The target was a helix-turn-helix DNA binding domain protein from Caudoviricetes.

Target sequence: MLNLESQQGRKDPQMNTKTISRRELVKSIAATLEIAQWDAASRVTFCSEELELDGTAYTENEAAEIERCIAADLRAGK

Starting nanobody sequence: QLQLVESGGGLVQPGGSLRLSCEASGFTSTIGLMGWYRQAPGKQRELVAFIFKDGDTDYADSVKGRFTISRDNAKNTVYLQMNSLRPEDTAIYYCAADQPGRGGMYDYWGKGTPVTVSS

The two are predicted to dock like this:
Amino acid sequence: MLNLESQQGRKDPQMNTKTISRRELVKSIAATLEIAQWDAASRVTFCSEELELDGTAYTENEAAEIERCIAADLRAGK
Amino acid sequence: QLQLVESGGGLVQPGGSLRLSCEASGFTSTIGLMGWYRQAPGKQRELVAFIFKDGDTDYADSVKGRFTISRDNAKNTVYLQMNSLRPEDTAIYYCAADQPGRGGMYDYWGKGTPVTVSS
């Protein structure tokens, strides 16, 4: 039943064409925004939940949505 | 009131092992991010490891391969298994947790549990 995250074969192959791990995304955001990794991890967690993006890996478009959510929160002083 | 309580610290010889625990109370749901920091005398506090509620983890380079973080979501408890301990691991170890809801950083800290690695 349960998935291997990078090898998870779903019946919808479009959903797995490009995968960026949450760990990689957190590190990229921490480096880009010059914030602590804990801060980046917390923001990815909050924004991924707001966007209803399950799992530990994202397509390129999903990662971009998370990044935009974080940027909007930061602009709002959050 | 939200509280984090660390335990499991102590004195151990180099090469030894310790297992730290931290129980979070006062939280109404599973905490999204839990982790461990440490602070040695005269040094800045540093992040050791963190773990997402789905079990995904990351570690500081200085502890990779020696320390393992894990959690029990039903208890909102996080653990740190520390193997192959070195004198430079001597520090007060603090549990940390993120509170969801605002997209900001609301770090909660315990009082810390001291770890001394000494021959």

All structures and outcomes here came from a predictive model, and real binding may differ.

The first candidate put lysine in place of Arg102 and threonine in place of Gly103 in the binder's CDR3. Arg102 had grazed the target's Lys78, and the backbone of Gly103 had hydrogen-bonded to its Arg43. Computed binding held steady, so the starting design remained the baseline. Lys102 brushed the target's Ser42 and Thr103 rested on its Phe46, perhaps an even exchange of contacts.

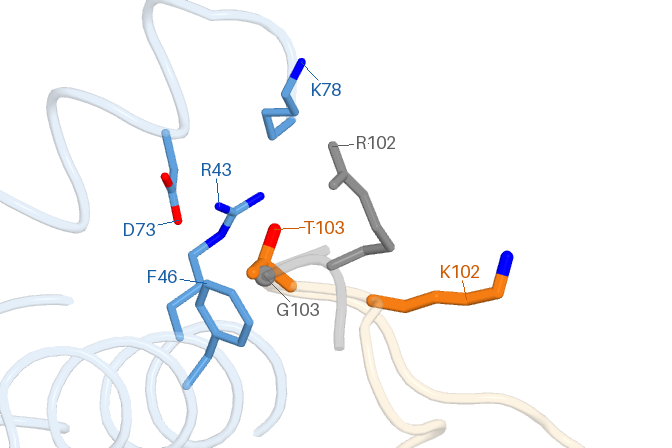
Lysine in place of Arg102 and threonine in place of Gly103, with old side chains gray, new ones orange and target Arg43, Phe46, Asp73 and Lys78 blue. In every panel, a dashed line is a polar contact in that particular model; the description keeps to bonds found in a majority of the models.

Next came isoleucine in place of Met105, a CDR3 residue that lay against the target's Trp38. There was no real change in computed binding. The isoleucine only skimmed the target's Asp39, suggesting that the methionine's contact with the tryptophan was dispensable.

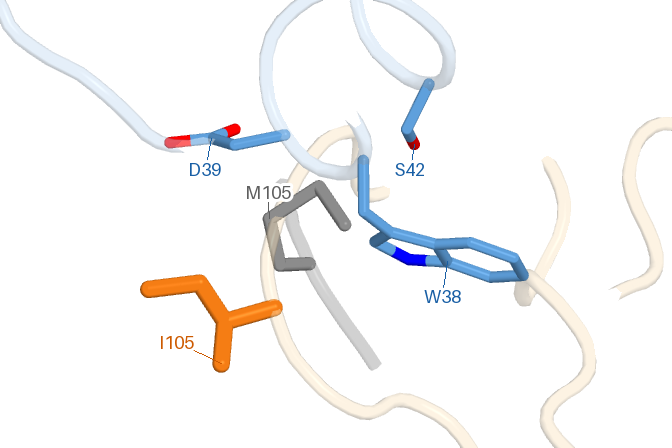
Isoleucine in place of Met105, beside target Trp38, Asp39 and Ser42.

In CDR1, tryptophan was tried in place of Leu33, which nestled against the target's Trp38, Ala41 and Ser42. Computed binding went down sharply. The model could not place this candidate reliably, but a bulky double ring was probably too much for the space the leucine had filled.

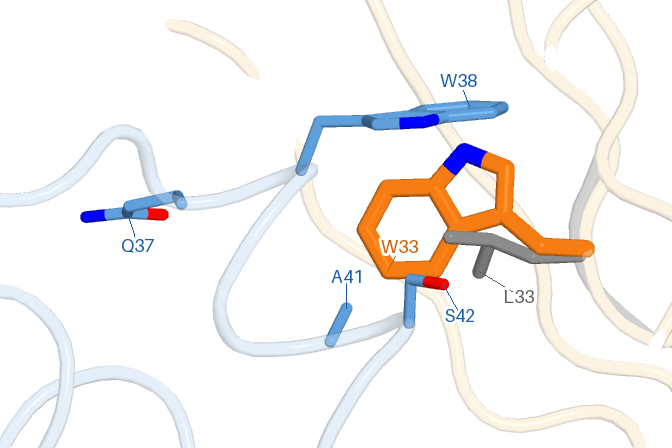
Tryptophan in place of Leu33, overlaid on the earlier pose with target Trp38, Ala41 and Ser42.

Another candidate carried asparagine in place of Lys53, a CDR2 residue that formed a salt bridge with the target's Glu49. Computed binding stayed level. The asparagine found no lasting partner, so the bridge apparently added little, as is common for charge pairs exposed to water.

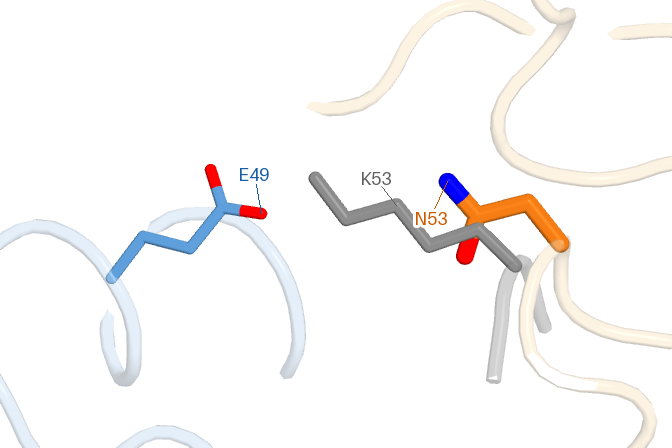
Asparagine in place of Lys53, shown with target Glu49.

Two CDR3 mutations came together, leucine in place of Ala96 and tryptophan in place of Asp107. Ala96 had touched the target's Trp38, while Asp107 had no consistent contact. The pair sent computed binding down and left the binder's placement uncertain. Both mutations added bulk, but neither could be singled out as the cause.

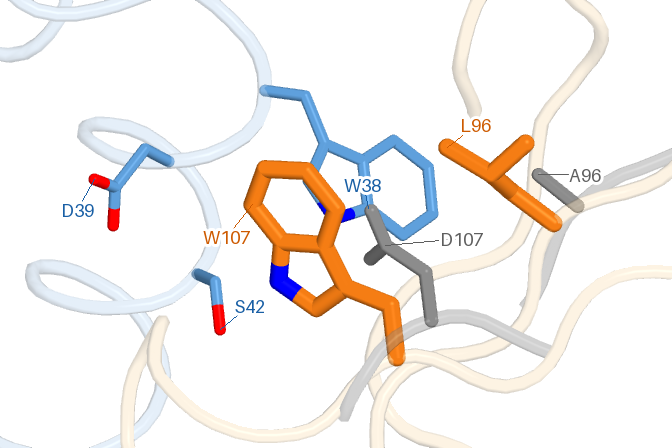
Leucine in place of Ala96 and tryptophan in place of Asp107, with target Trp38, Asp39 and Ser42.

Glutamine was then put in place of Phe52, whose ring extended from CDR2 onto the target's Arg22 and Ala41. A large drop in computed binding followed. No dependable complex emerged, plausibly because a flexible polar amide could not supply the flat, nonpolar face of the ring.

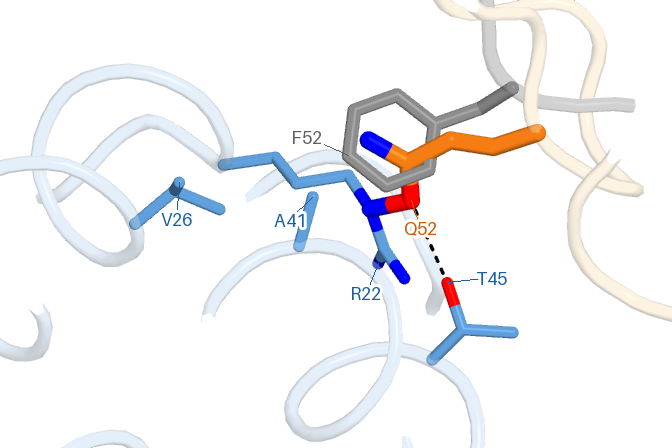
Glutamine in place of Phe52, near target Arg22, Val26, Ala41 and Thr45.

Methionine in place of Leu33 revisited the binder's contact with the target's Trp38, Ala41 and Ser42. Computed binding fell steeply, and the model settled on no clear arrangement. Since methionine and tryptophan are both hydrophobic, the position seemed to depend on leucine's compact, branched shape as well as its oiliness.

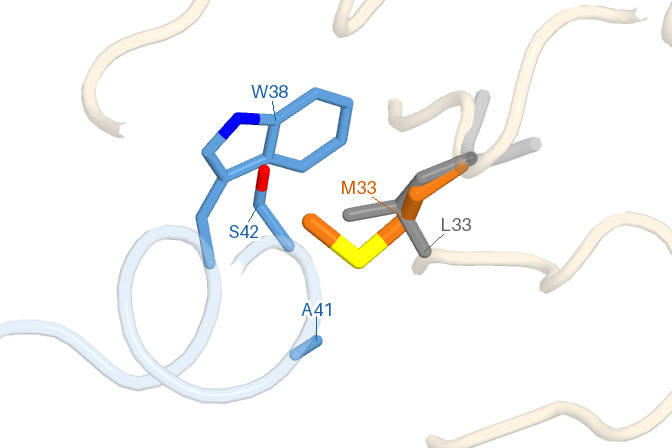
Methionine in place of Leu33, laid onto the earlier pose beside target Trp38, Ala41 and Ser42.

The next candidate had alanine in place of Thr57, a CDR2 residue whose backbone hydrogen-bonded to the target's Arg23. Computed binding went up, and this became the baseline. Ala57 itself only grazed that arginine, but the binder's neighbouring Asp56 now leaned against it. The smaller side chain may have let the loop settle more comfortably.

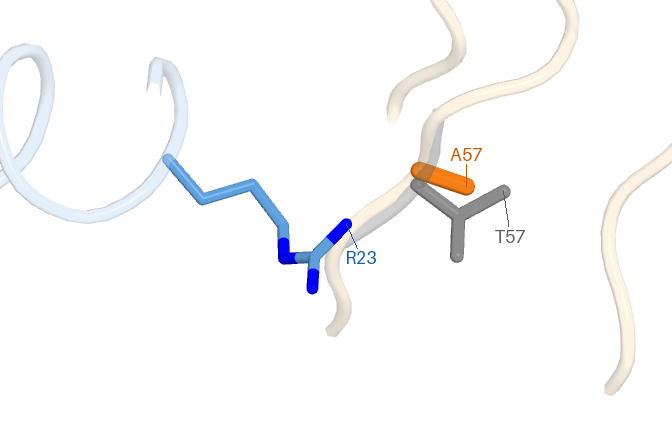
Alanine in place of Thr57, next to target Arg23.

With Ala57 carried forward, valine was tried in place of Phe50, which covered the target's Trp38 and Ala41 from CDR2. This took computed binding far down. The resulting pose was unreliable, though valine was likely too short to cover the surface that the aromatic ring had reached.

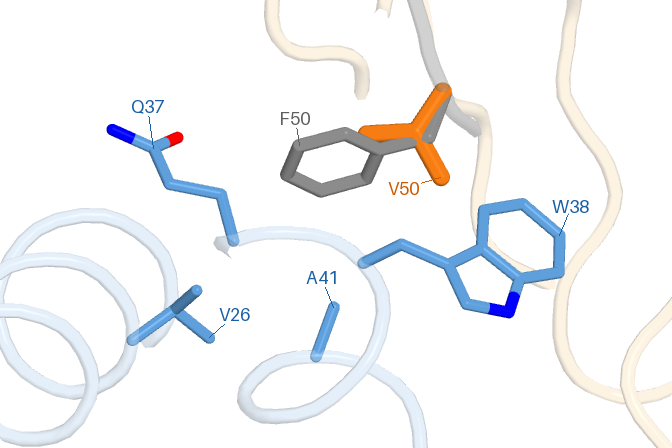
Valine in place of Phe50, superimposed on the earlier pose with target Val26, Gln37, Trp38 and Ala41.

One candidate combined glutamate in place of Phe52 with tryptophan in place of Ala96. The phenylalanine had met the target's Arg22 and Ala41, and the alanine its Trp38. Computed binding dropped heavily, with no trustworthy structure to inspect. Given the earlier glutamine result, losing the ring might have been enough, and the new tryptophan's share remained unknown.

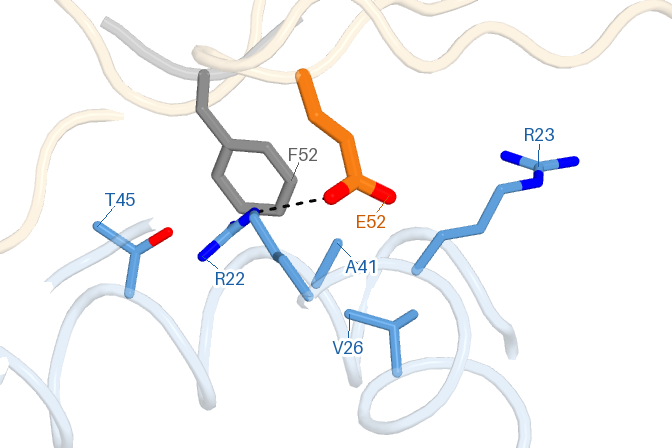
Glutamate in place of Phe52, with target Arg22, Arg23 and Ala41.

Serine went in place of Gly104, a CDR3 residue whose backbone hydrogen-bonded to the target's Ser42 in the baseline. Computed binding was essentially unchanged. The serine made no persistent contact, which implied that this hydrogen bond mattered little.

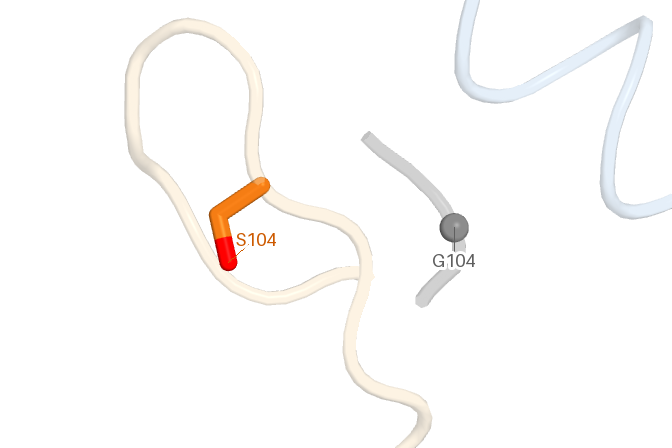
Serine in place of Gly104, with the old binder laid onto the new pose.

Also in CDR3, alanine was put in place of Asp98, another hydrogen-bond partner of the target's Ser42. Computed binding rose, and the mutation joined Ala57 in the baseline. Ala98 sat against the target's Trp38, while the binder's Pro100 gained contact with target Phe46 and its Met105 with target Ser42 and Phe46. The binder's Gly104 lost its hydrogen bond. Burying a charge is costly, so removing one beside the tryptophan may have helped the loop pack.

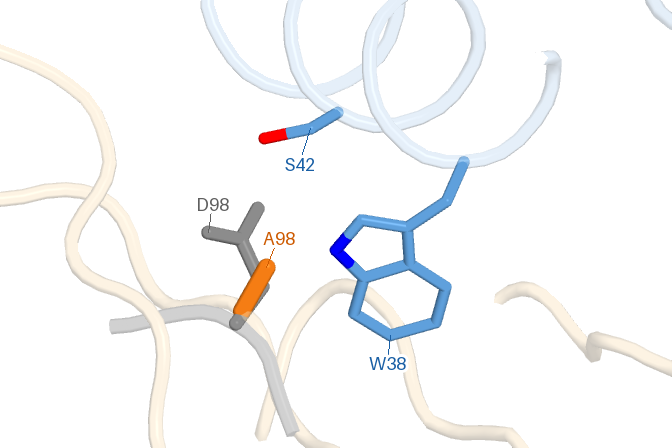
Alanine in place of Asp98, beside target Trp38 and Ser42.

On this baseline, methionine was tried in place of Ala96, which still touched the target's Trp38. Computed binding neither rose nor fell appreciably. Methionine kept the same contact, so there appeared to be room for a longer, flexible side chain, at least with alanine at binder position 98.

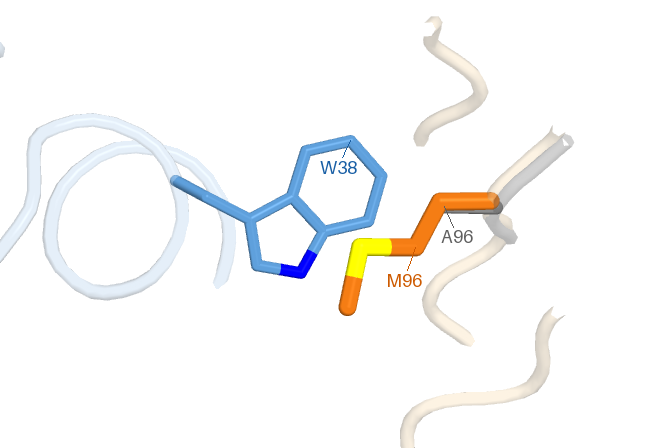
Methionine in place of Ala96, alongside target Trp38.

Asparagine in place of Phe50 altered the CDR2 contact with the target's Trp38 and Ala41. Computed binding went down by a wide margin, and the binder had no convincing placement. Polar asparagine and nonpolar valine had fared alike, pointing to the missing aromatic ring as the likely cause.

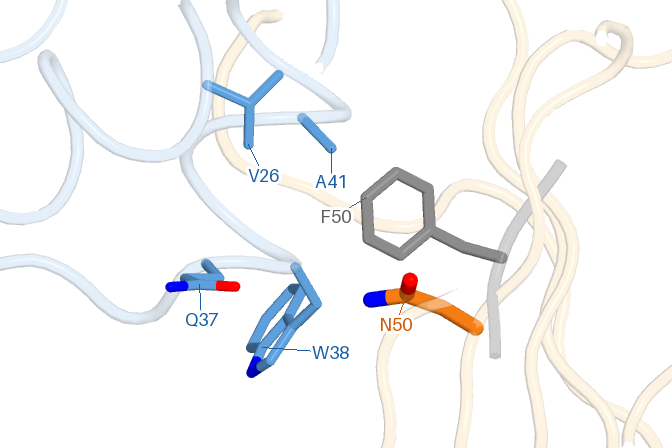
Asparagine in place of Phe50, near target Val26, Gln37, Trp38 and Ala41.

Then came tryptophan in place of Ala98, the small CDR3 residue lying against the target's Trp38. The result was a steep fall in computed binding. Yet the new ring reached the target's Trp38, Ser42, Thr45 and Phe46, and the binder's Met105 gained contact with target Arg43. These contacts did not explain the loss, although the extra bulk may have strained the fit.

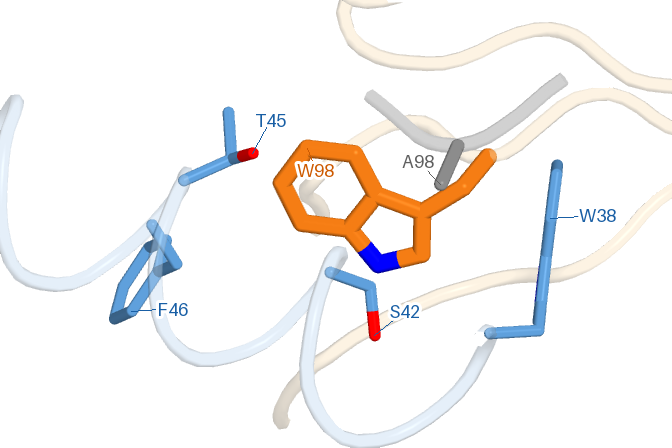
Tryptophan in place of Ala98, among target Trp38, Ser42, Thr45 and Phe46.

Tyrosine in place of Phe50 was paired with arginine in place of Pro100. The phenylalanine had rested on the target's Trp38 and Ala41, and the CDR3 proline on its Phe46. Computed binding climbed, and both mutations entered the baseline. Tyr50 preserved the ring's contacts, while Arg100 stayed against target Phe46 and added a salt bridge to target Glu50. That bridge was a plausible source of the gain, but neither mutation was tested alone.

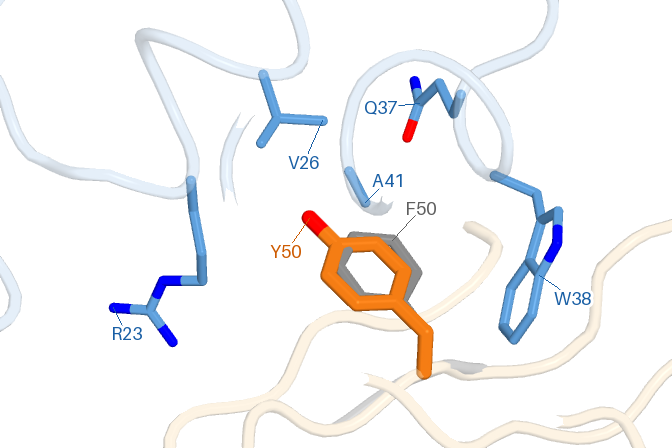
Tyrosine in place of Phe50, with target Arg23, Gln37, Trp38 and Ala41.

Another candidate put phenylalanine back in place of Tyr50, along with leucine in place of Met105. The tyrosine had contacted the target's Trp38 and Ala41, and the methionine its Ser42 and Phe46. Computed binding remained about the same, and the baseline was kept. Both replacements retained those contacts, and Leu105 also reached target Arg43. Either ring seemed to serve, hinting that the binder's Arg100 lay behind the previous gain, though the leucine clouded the comparison.

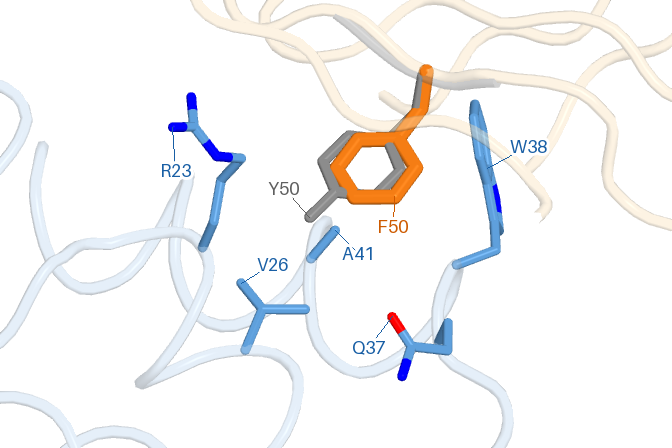
Phenylalanine in place of Tyr50, with target Arg23, Gln37, Trp38 and Ala41.

Serine in place of Gly35 came together with glycine in place of Asp58. In CDR1, Gly35 had lightly touched the target's Trp38, while in CDR2, Asp58 had lain against target Arg23 and formed a salt bridge with target Lys27. Computed binding went far down, and no pose could be trusted. The lost charge pair, a looser backbone or crowding near the tryptophan could each have contributed.

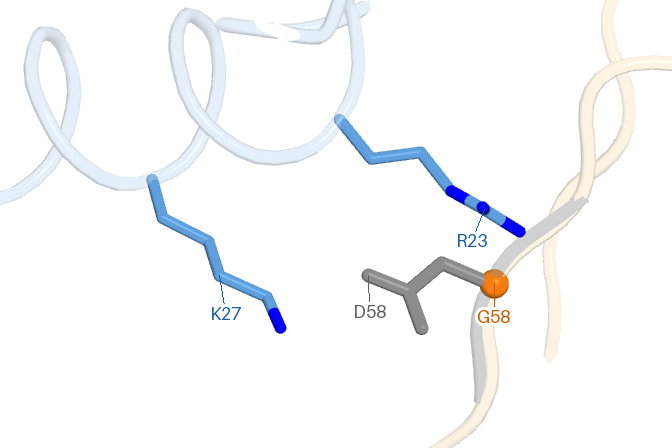
Glycine in place of Asp58, overlaid on the earlier pose with target Arg23 and Lys27.

Valine was tried in place of Met105, which lay across the target's Ser42 and Phe46. Computed binding hardly moved. Valine kept only the phenylalanine contact, and together with the isoleucine and leucine candidates it suggested a position tolerant of various hydrophobic shapes.

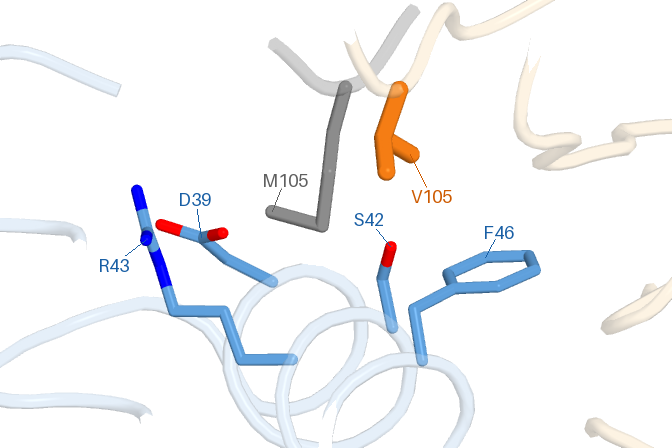
Valine in place of Met105, near target Asp39, Ser42, Arg43 and Phe46.

The best design overall carried tyrosine in place of Phe50, alanine in place of Thr57, alanine in place of Asp98 and arginine in place of Pro100. Its computed binding was far above that of the start, and its interface was predicted with confidence.

Final sequence: QLQLVESGGGLVQPGGSLRLSCEASGFTSTIGLMGWYRQAPGKQRELVAYIFKDGDADYADSVKGRFTISRDNAKNTVYLQMNSLRPEDTAIYYCAAAQRGRGGMYDYWGKGTPVTVSS

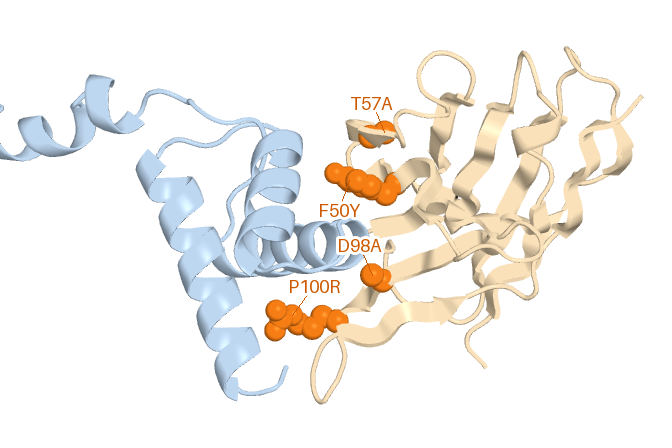
The whole final complex, with the target pale blue, the binder pale orange and side chains that differ from the start as orange spheres.

The predictions favored a binder that enclosed the target's Trp38 and nearby Ala41 in closely fitting, largely nonpolar side chains. On the binder, this meant leucine at 33, phenylalanine or tyrosine at 50 and a small, uncharged alanine at 98, supported by Ala96 and the framework residues Tyr37 and Leu47. They also favored keeping the ring of binder Phe52 against target Arg22.

Around that core, the preferred design paired opposite charges. The binder's Asp54, Asp56 and Asp58 faced the target's Arg22, Arg23 and Lys27, and its Arg100 reached across target Phe46 to target Glu50, though none of these pairings was tested in isolation. Binder positions 53, 104 and 105 were forgiving, as were 102 and 103 when changed together. The changes to avoid, according to the model, were reshaping Leu33, removing the ring at 50 or 52, placing a bulky residue at 98, and the combinations of Leu96 with Trp107 and Ser35 with Gly58.